Nanobody variants against the HesB protein of Microbispora

This site on HesB, an Fe-S cluster assembly protein from Microbispora, poses a mixed chemical problem. Leucines and phenylalanines lie close to charged side chains and exposed strand backbone, so a binder has to cover oily surface while finding partners for the polar groups it shields from water. All structures and binding effects described here came from computation, and none was measured.

Target sequence: MLTLTDRAVQAIRDLMVGEYLPKRAGLRISALPGEAAGLEFSLVSAPSPGDEVLDRSDVRVFLEPEAAGLLRDRTLDVHTGPGGRPTFQFTPES

Starting nanobody: QVQLVESGGGLVQAGGSLRLSCAASGRTDSIKVMGWFRQAPGKEREFVAAIRWSDDSTYYADSVKGRFTISRDNAKNTVYLQMNSLKPEDTAVYYCAASDLGISLVYREEFYQYWGQGTQVTVSS

Co-folded model of the target and the binder:
């Protein structure tokens, strides 16, 4: 199961507020076809059928089944980028 | 690590054109998306344009559609921003950015891990 750090949960929360999305919305992570270990991030209004749902307080992450397999032992974290801005990163790196 | 270096900024009269370049070096094989953001004095940084490495899909902010074109040189890990019909409102520091994530949210700076130092573009009336 993908692990979310407290920093990642906060960054997703902030991202969702800025997008003016419904309460059931979440960050969706899906596998990129044709790329080994490739992943795509999107905001969606609801999970797709078969998505694995990670629920942390008021934040939801939806994992496409193939992506869930790729992320089983990974952590989604946030690093402070230039100017103090949060930037998403997986650990350990893919 | 990826390093990004912008060039091509300068002073130009309204209605003119300018071409920005951004050269990527380091671990460039991990790049999935490259783009441009800009920041005018006293304003928030805003998205300008992005290009996806996998299929060369391009994305533009509404304020620049039809005037700016993003492109890349496959051989040199370089992206370009051709800016035509420039307006005083385009005056800003332009930053090149790169992401090692596949993202549909190309306009969100939180998904870009690598940033250049910025290049000044000044459009005079």
């Amino acid at each position: 199961m993908l692990t979310l750090t407290d920093r990642a949960v906060q960054a997703i929360r902030d991202l969702m507020v800025g997008e003016y999305l419904p309460k059931r919305a979440g960050l969706r992570i899906s596998a990129l076809p044709g790329e080994a270990a490739g992943l795509e991030f999107s905001l969606v209004s609801a999970p797709s059928p078969g998505d694995e749902v990670l629920d942390r307080s008021d934040v939801r992450v939806f994992l496409e089944p193939e992506a869930a397999g790729l992320l089983r032992d990974r952590t989604l974290d946030v690093h402070t980028g230039p100017g103090g801005r949060p930037t998403f990163q997986f650990t350990p790196e893919s | 690590q990826v390093q990004l270096v912008e060039s091509g900024g300068g002073l130009v009269q309204a209605g003119g054109s300018l071409r920005l370049s951004c050269a990527a070096s380091g671990r460039t094989d991990s790049i999935k998306v490259m783009g441009w953001f800009r920041q005018a004095p006293g304003k928030e940084r805003e998205f300008v344009a992005a290009i996806r490495w996998s299929d060369d899909s391009t994305y533009y902010a509404d304020s620049v559609k039809g005037r700016f074109t993003i492109s890349r040189d496959n051989a040199k890990n370089t992206v370009y921003l051709q800016m035509n019909s420039l307006k005083p409102e385009d005056t800003a520091v332009y930053y090149c950015a790169a992401s090692d994530l596949g993202i549909s949210l190309v306009y969100r700076e939180e998904f870009y891990q690598y940033w250049g130092q910025g290049t000044q573009v000044t459009v005079s009336s």

Numbering runs sequentially along each chain, without an antibody scheme. The starting binder made most of its contacts through CDR3. Every swap was made in the binder, and each candidate was compared with its parent, the best design up to that point.

The first candidate combined S104F and Y112E in CDR3. S104 had hydrogen-bonded to the backbone of target F41, while Y112 only grazed target T87. The pair was predicted to be a large regression from the parent and was dropped. No reliable bound structure emerged. Phenylalanine may have crowded the target strand, but the swaps were not tested separately.

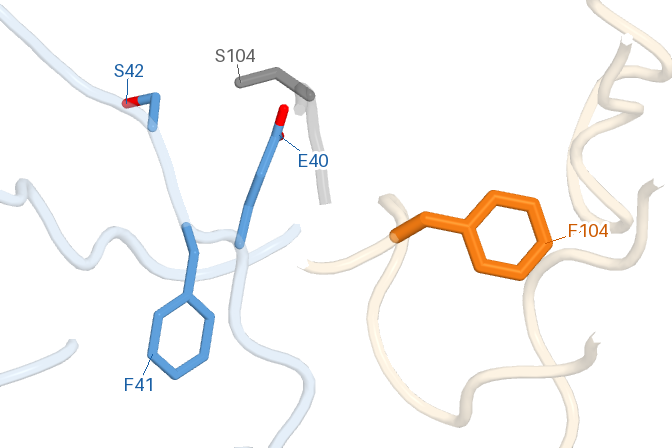
S104F laid onto the parent's pose near target E40, F41 and S42, with the old side chain gray, the new one orange and target residues blue. Each close-up shows one of several predicted models, with close polar atoms joined by dashes; the text follows the consensus of the predictions, so the two can differ.

E110V replaced a CDR3 glutamate that lay against target P86 and F88 and shared a backbone hydrogen bond with F88. For predicted binding, the swap was beneficial, and it entered the parent. Valine kept the backbone bond and rested on target T87 and F88. A nonpolar, β-branched residue probably suited this strand better than a carboxylate that prefers water.

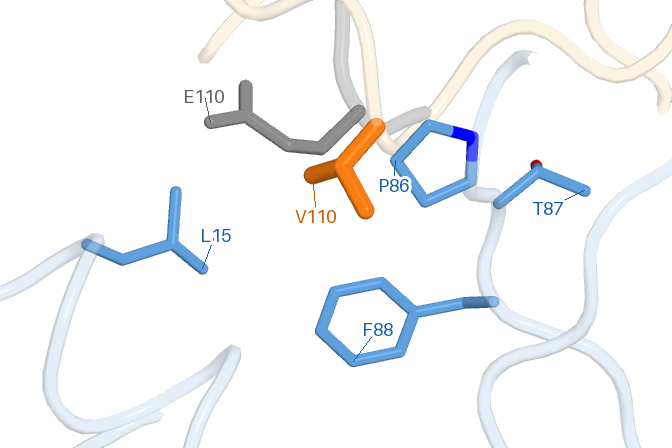
E110V among target L15, P86, T87 and F88.

E109W came with V110E. E109, also in CDR3, had only brushed target R85 and P86 in this parent, and V110 had sat on target T87 and F88. The binder ended up with worse predicted binding, so neither swap was kept. Tryptophan covered target R85 and P86, but the restored glutamate lost target T87. Undoing the valine could have explained the decline, leaving tryptophan's effect unknown.

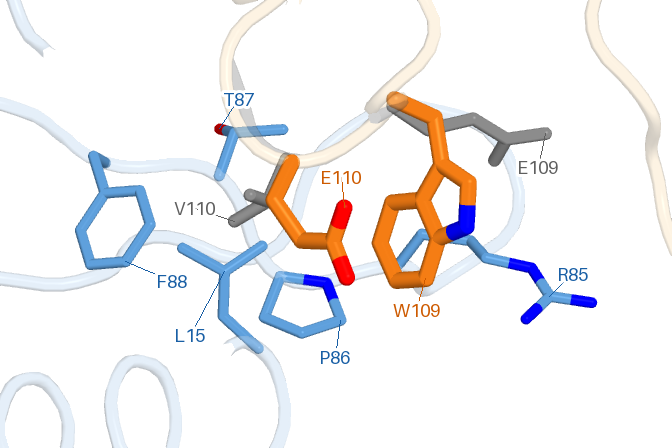
V110E and E109W beside target L15, R85, P86, T87 and F88.

Another CDR3 candidate carried I103V, S104G, L105I and Q113R. I103 had skimmed target E40 and F41, S104 had bonded to target F41 and touched S42, L105 had met target L43, and Q113 target T87. Predicted affinity was severely compromised, and the set was discarded. The complex could not be modelled with confidence. Glycine might have loosened the strand-pairing segment, though any of the swaps could have contributed.

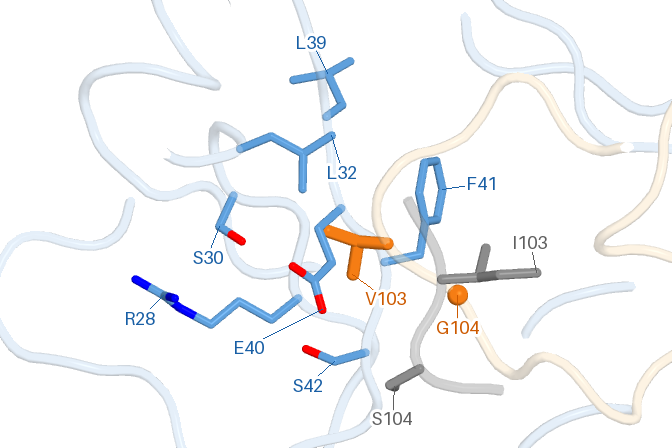
I103V and S104G overlaid on the parent's pose near target L39, E40, F41 and S42.

S54R in CDR2 was paired with Y112F. S54 had no lasting target contact, and Y112 sat at the edge of target T87. This variant showed better predicted binding and became the parent. R54 reached target P33, and the backbone of F112 hydrogen-bonded to target T87. Binder V106 also gained target L43, and F111 target L27. CDR3 seemed to have settled differently, but the credit could not be divided between the swaps.

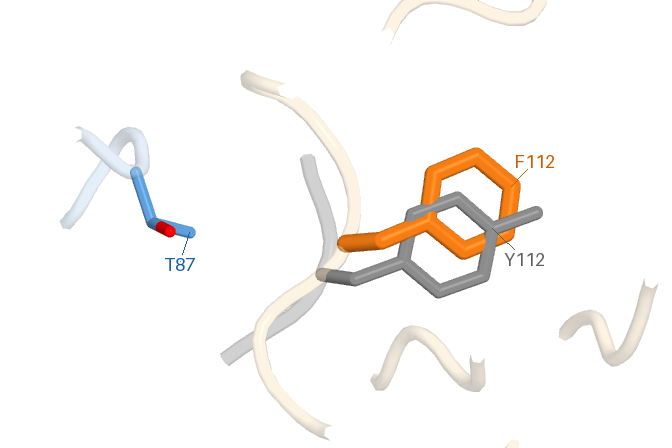
Y112F next to target T87.

I103W enlarged the residue that had only skimmed target E40 and F41. The computed verdict was a large loss, and isoleucine stayed. The backbone of W103 bonded to target E40, but binder G102 and S104 both lost their backbone bonds to target F41, and R52 lost its salt bridge to target E40. The bulky ring probably pushed the paired strands apart, suggesting that a residue with little contact may still have little room.

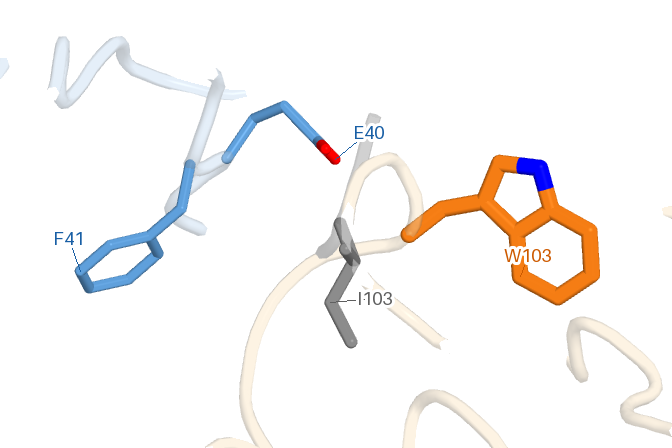
I103W alongside target E40 and F41.

V110E was then tried alone, at a point when V110 touched target L15, T87 and F88. It was a predicted regression and was set aside. Glutamate held the backbone bond to target F88 but gave up L15 and T87, and binder F112 lost its bond to target T87. This supported the idea that the pocket preferred nonpolar bulk to charge.

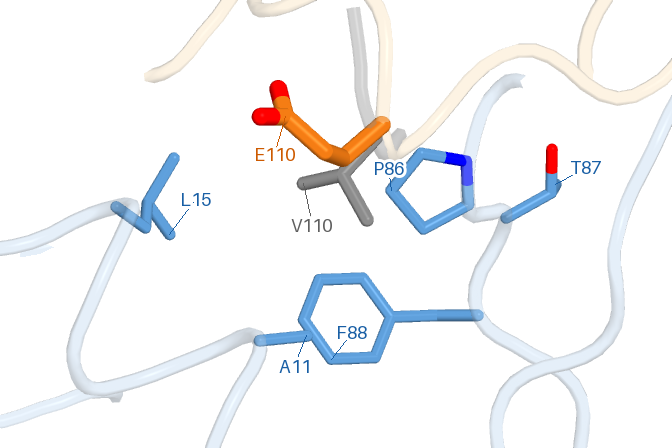
V110E with target A11, L15, P86, T87 and F88.

R108P removed a CDR3 arginine that leaned on target L15 and formed a salt bridge with target E19. The swap was very harmful to predicted binding and was not retained. No dependable binding arrangement was found. Proline lacks arginine's reach and charge and also restricts the backbone, any of which could have mattered.

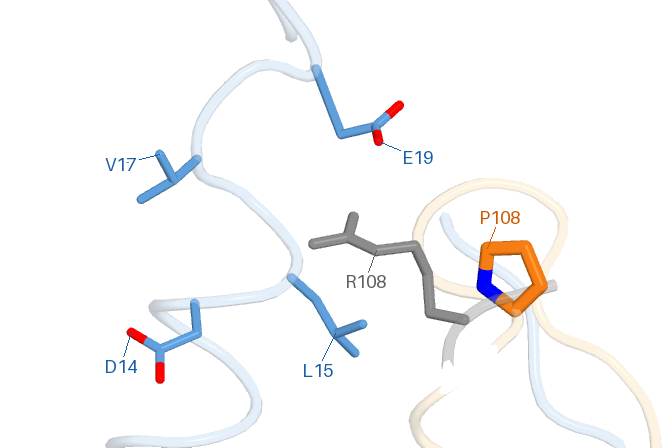
R108P placed on the parent's pose near target D14, L15, V17 and E19.

R54S and V110A shortened the side chains resting on target P33 and on target L15, T87 and F88, respectively. The binder came out binding worse in the prediction, so the parent stood. Serine only grazed target E35, and alanine kept target F88 but reached neither L15 nor T87. Less buried surface was a plausible cause, at either position or both.

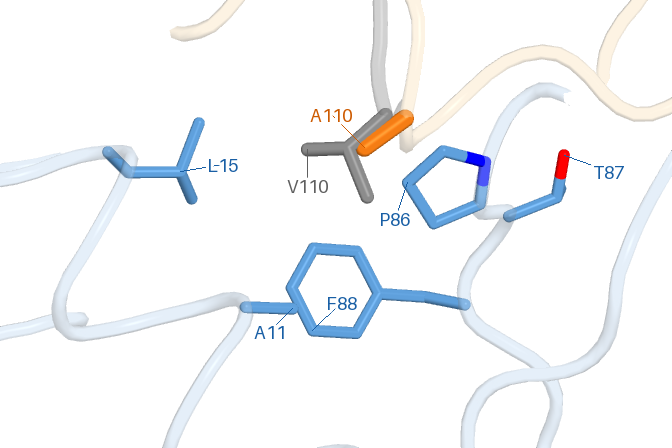
V110A near target A11, L15, P86, T87 and F88.

L101F changed a CDR3 leucine that lay on target F41. Predicted affinity was greatly improved, and the swap was carried forward. The new ring touched target F41, F88 and F90, while binder V106 gained target E19 and the backbone of V110 bonded to target T87. The larger, flat side chain probably filled this aromatic cluster more completely than leucine had.

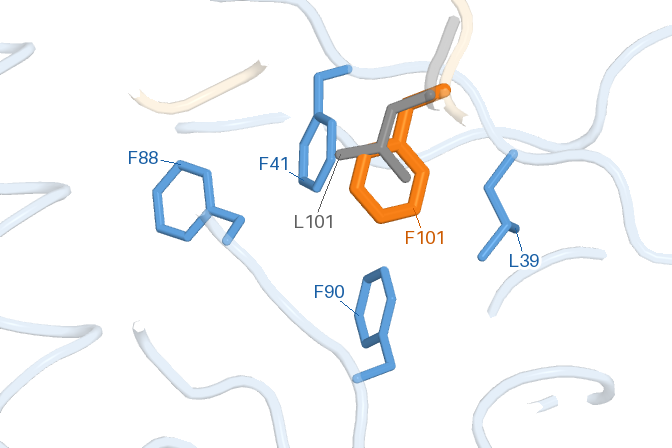
L101F among target L39, F41, F88 and F90.

F101Y, G102Y, I103M and V106A arrived together. F101 had occupied the aromatic cluster, G102 had paired with the backbone of target L39 and F41, I103 had grazed target E40 and F41, and V106 had touched target E19 and L43. The variant showed essentially unchanged predicted binding and was not adopted. Y101 lost target F88 but bonded to the F90 backbone. Y102 kept the strand pairing and hydrogen-bonded to target E35, while binder K32 lost its salt bridge to that residue. M103 remained peripheral, and A106 lost target E19. Gains and losses may have cancelled.

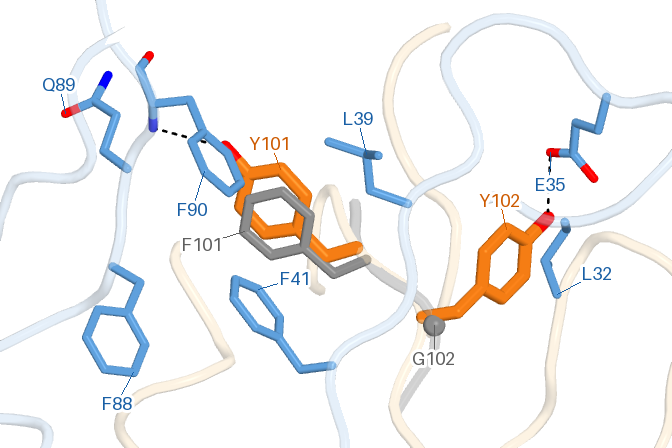
G102Y and F101Y with target L32, E35, L39, F41, F88 and F90.

V110A by itself trimmed the valine that contacted target L15, T87 and F88. The computed verdict was a loss, and valine remained. Alanine again held only target F88, and binder F101 slipped off that ring. A methyl group was apparently too small for the space, so being nonpolar was not enough.

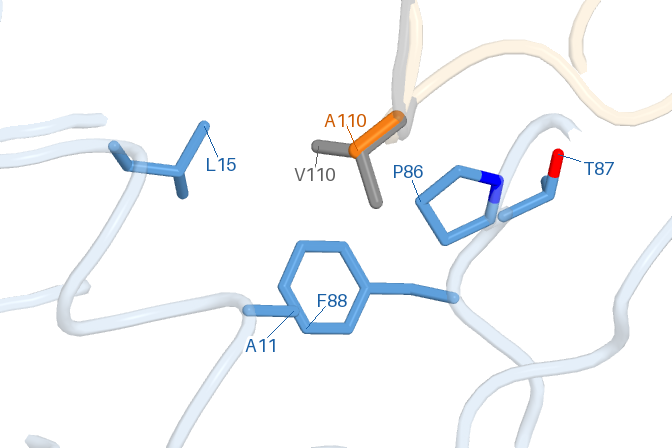
The single swap V110A beside target A11, L15, P86, T87 and F88.

D29S altered a CDR1 aspartate with no persistent target contact. The prediction showed no real change from the parent, which was kept. Serine made no lasting contact either, as suited a position away from the interface.

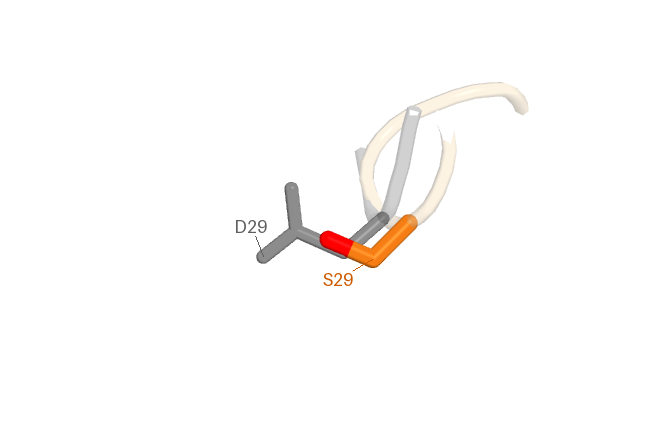
D29S, with no target residue close enough to draw.

K32D in CDR1 was combined with F101M, G102I and S104N. K32 had rested on target L32 and formed a salt bridge with E35, F101 had sat among target F41, F88 and F90, and G102 and S104 had paired with the target strand. The combination was very harmful to predicted binding and was dropped. No trustworthy complex resulted. Charge reversal beside target E35, loss of the ring and disturbed strand pairing were all possible causes.

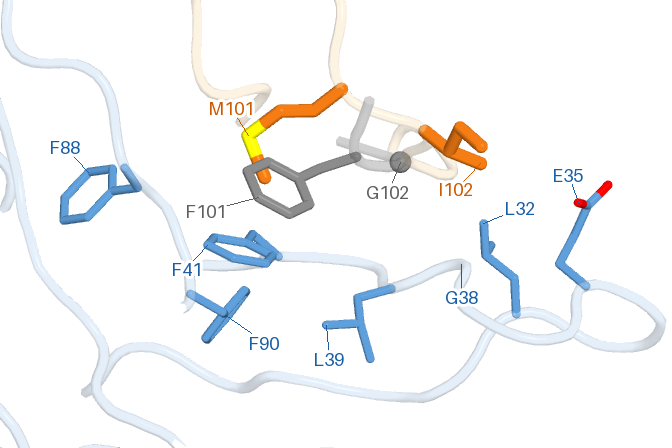
F101M and G102I laid onto the parent's pose near target L32, E35, L39, F41, F88 and F90.

D29S was tried alongside W53T in CDR2 and D100H and V106Y in CDR3. Of the old residues, only V106 had steady contacts, with target E19 and L43. The binder ended up with better predicted binding, and all four swaps passed into the parent. Y106 touched the same target residues, and the other three still made no steady contact. Binder Q113 gained a hydrogen bond to target T87, while F101 lost target F88. Tyrosine may have covered its patch better, but the contacts did not settle which swap helped.

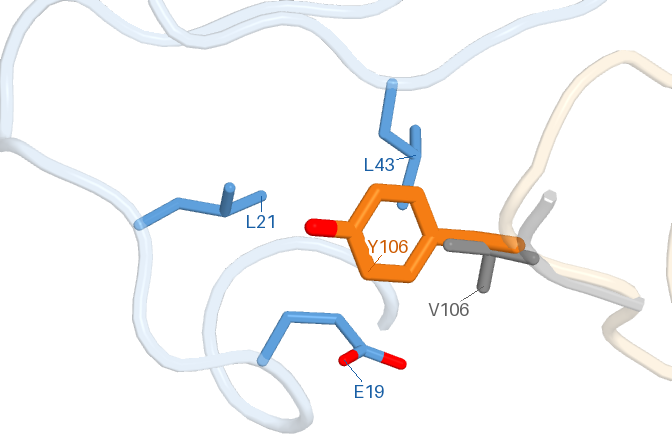
V106Y beside target E19, L21 and L43.

R108Y replaced the arginine that lay on target L15 and paired with E19. Predicted affinity was badly compromised, and arginine stayed. Tyrosine touched both residues and hydrogen-bonded to target E19, but the salt bridge was gone. Binder Y106 also lost target E19 and L43, and R52 its bridge to target E40. As with proline, the missing positive charge probably mattered.

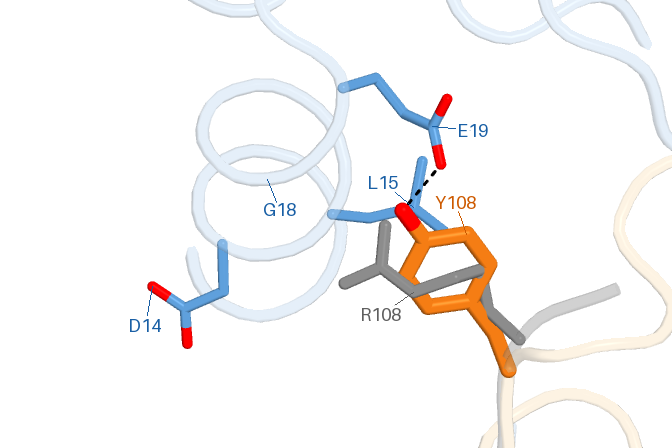
R108Y among target D14, L15, G18 and E19.

Y106K and V110H changed the tyrosine on target E19 and L43 and the valine on target L15, T87 and F88. The variant showed poorer predicted binding and was not kept. Lysine formed a salt bridge with target E19 but left L43, and binder R108 lost its own bridge to E19. Histidine lay on target P86 and F88, away from L15 and T87. The new ion pair seemed merely to replace an old one while nonpolar contact shrank.

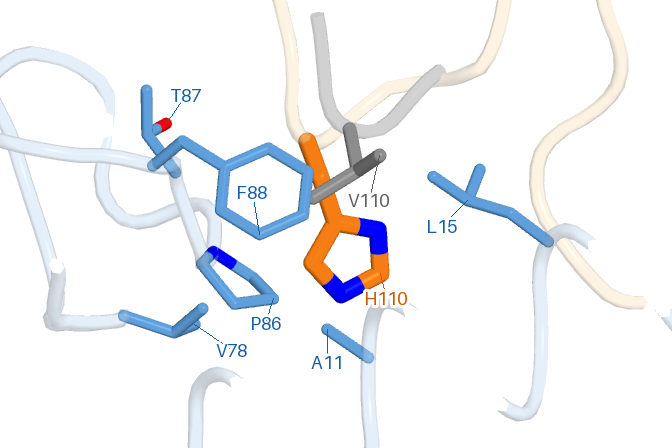
V110H near target A11, L15, P86, T87 and F88.

E109I removed a glutamate that, in this parent, formed a salt bridge with target R85. The computed verdict was a large loss, and the parent stood. The variant could not be placed reliably on the target. Binder framework residue R45 lay near target R85, so the glutamate may have eased repulsion between the two arginines.

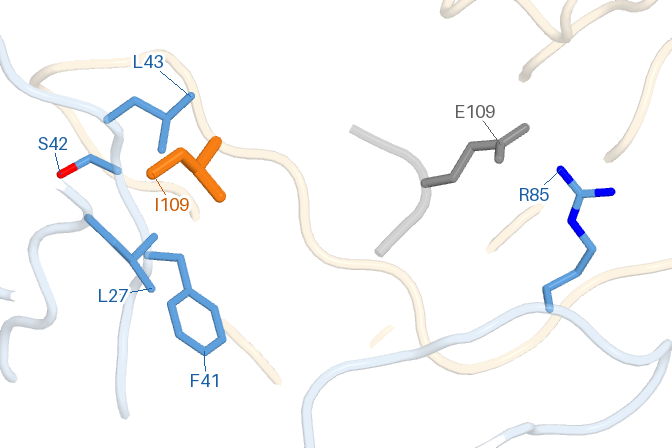
E109I overlaid on the parent's pose near target L27, F41, S42, L43 and R85.

The best design overall carried D29S, W53T, S54R, D100H, L101F, V106Y, E110V and Y112F. It was predicted to bind far better than the starting nanobody, with a confidently modelled interface.

Final nanobody: QVQLVESGGGLVQAGGSLRLSCAASGRTSSIKVMGWFRQAPGKEREFVAAIRTRDDSTYYADSVKGRFTISRDNAKNTVYLQMNSLKPEDTAVYYCAASHFGISLYYREVFFQYWGQGTQVTVSS

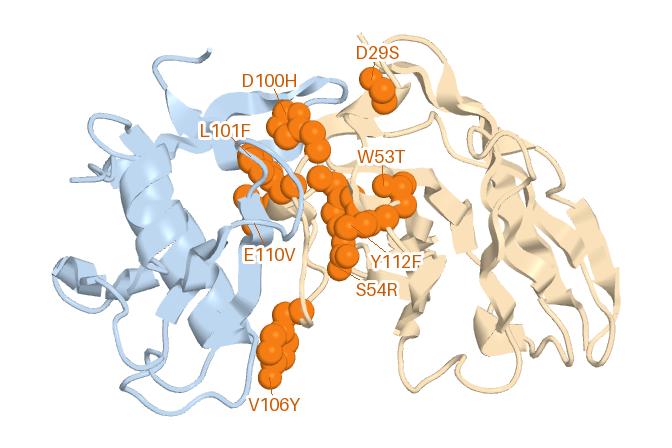
The whole final complex, with the target pale blue, the binder pale orange and the side chains that differ from the start as orange spheres.

For this target, the predictions favored a CDR3 that paired its backbone with two strands, through binder 102 and 104 at target L39 and F41 and through binder 110 at target F88. Between them, they favored an aromatic ring at 101 against target F41 and F90, and valine at 110, over alanine or glutamate, against target L15, T87 and F88. Binder F111, never varied, covered target L15, L27, F41 and F88. Around this core, they favored a positive residue at 108 facing target E19 and a negative one at 109 facing target R85, with binder K32 and R52 meeting target E35 and E40. Y106 and F112 belonged to improved combinations but were never isolated. The predictions argued against tryptophan at 103 and against removing the charge at 108 or 109. They also suggested caution at S104, since every candidate that changed it, always alongside other swaps, fared far worse.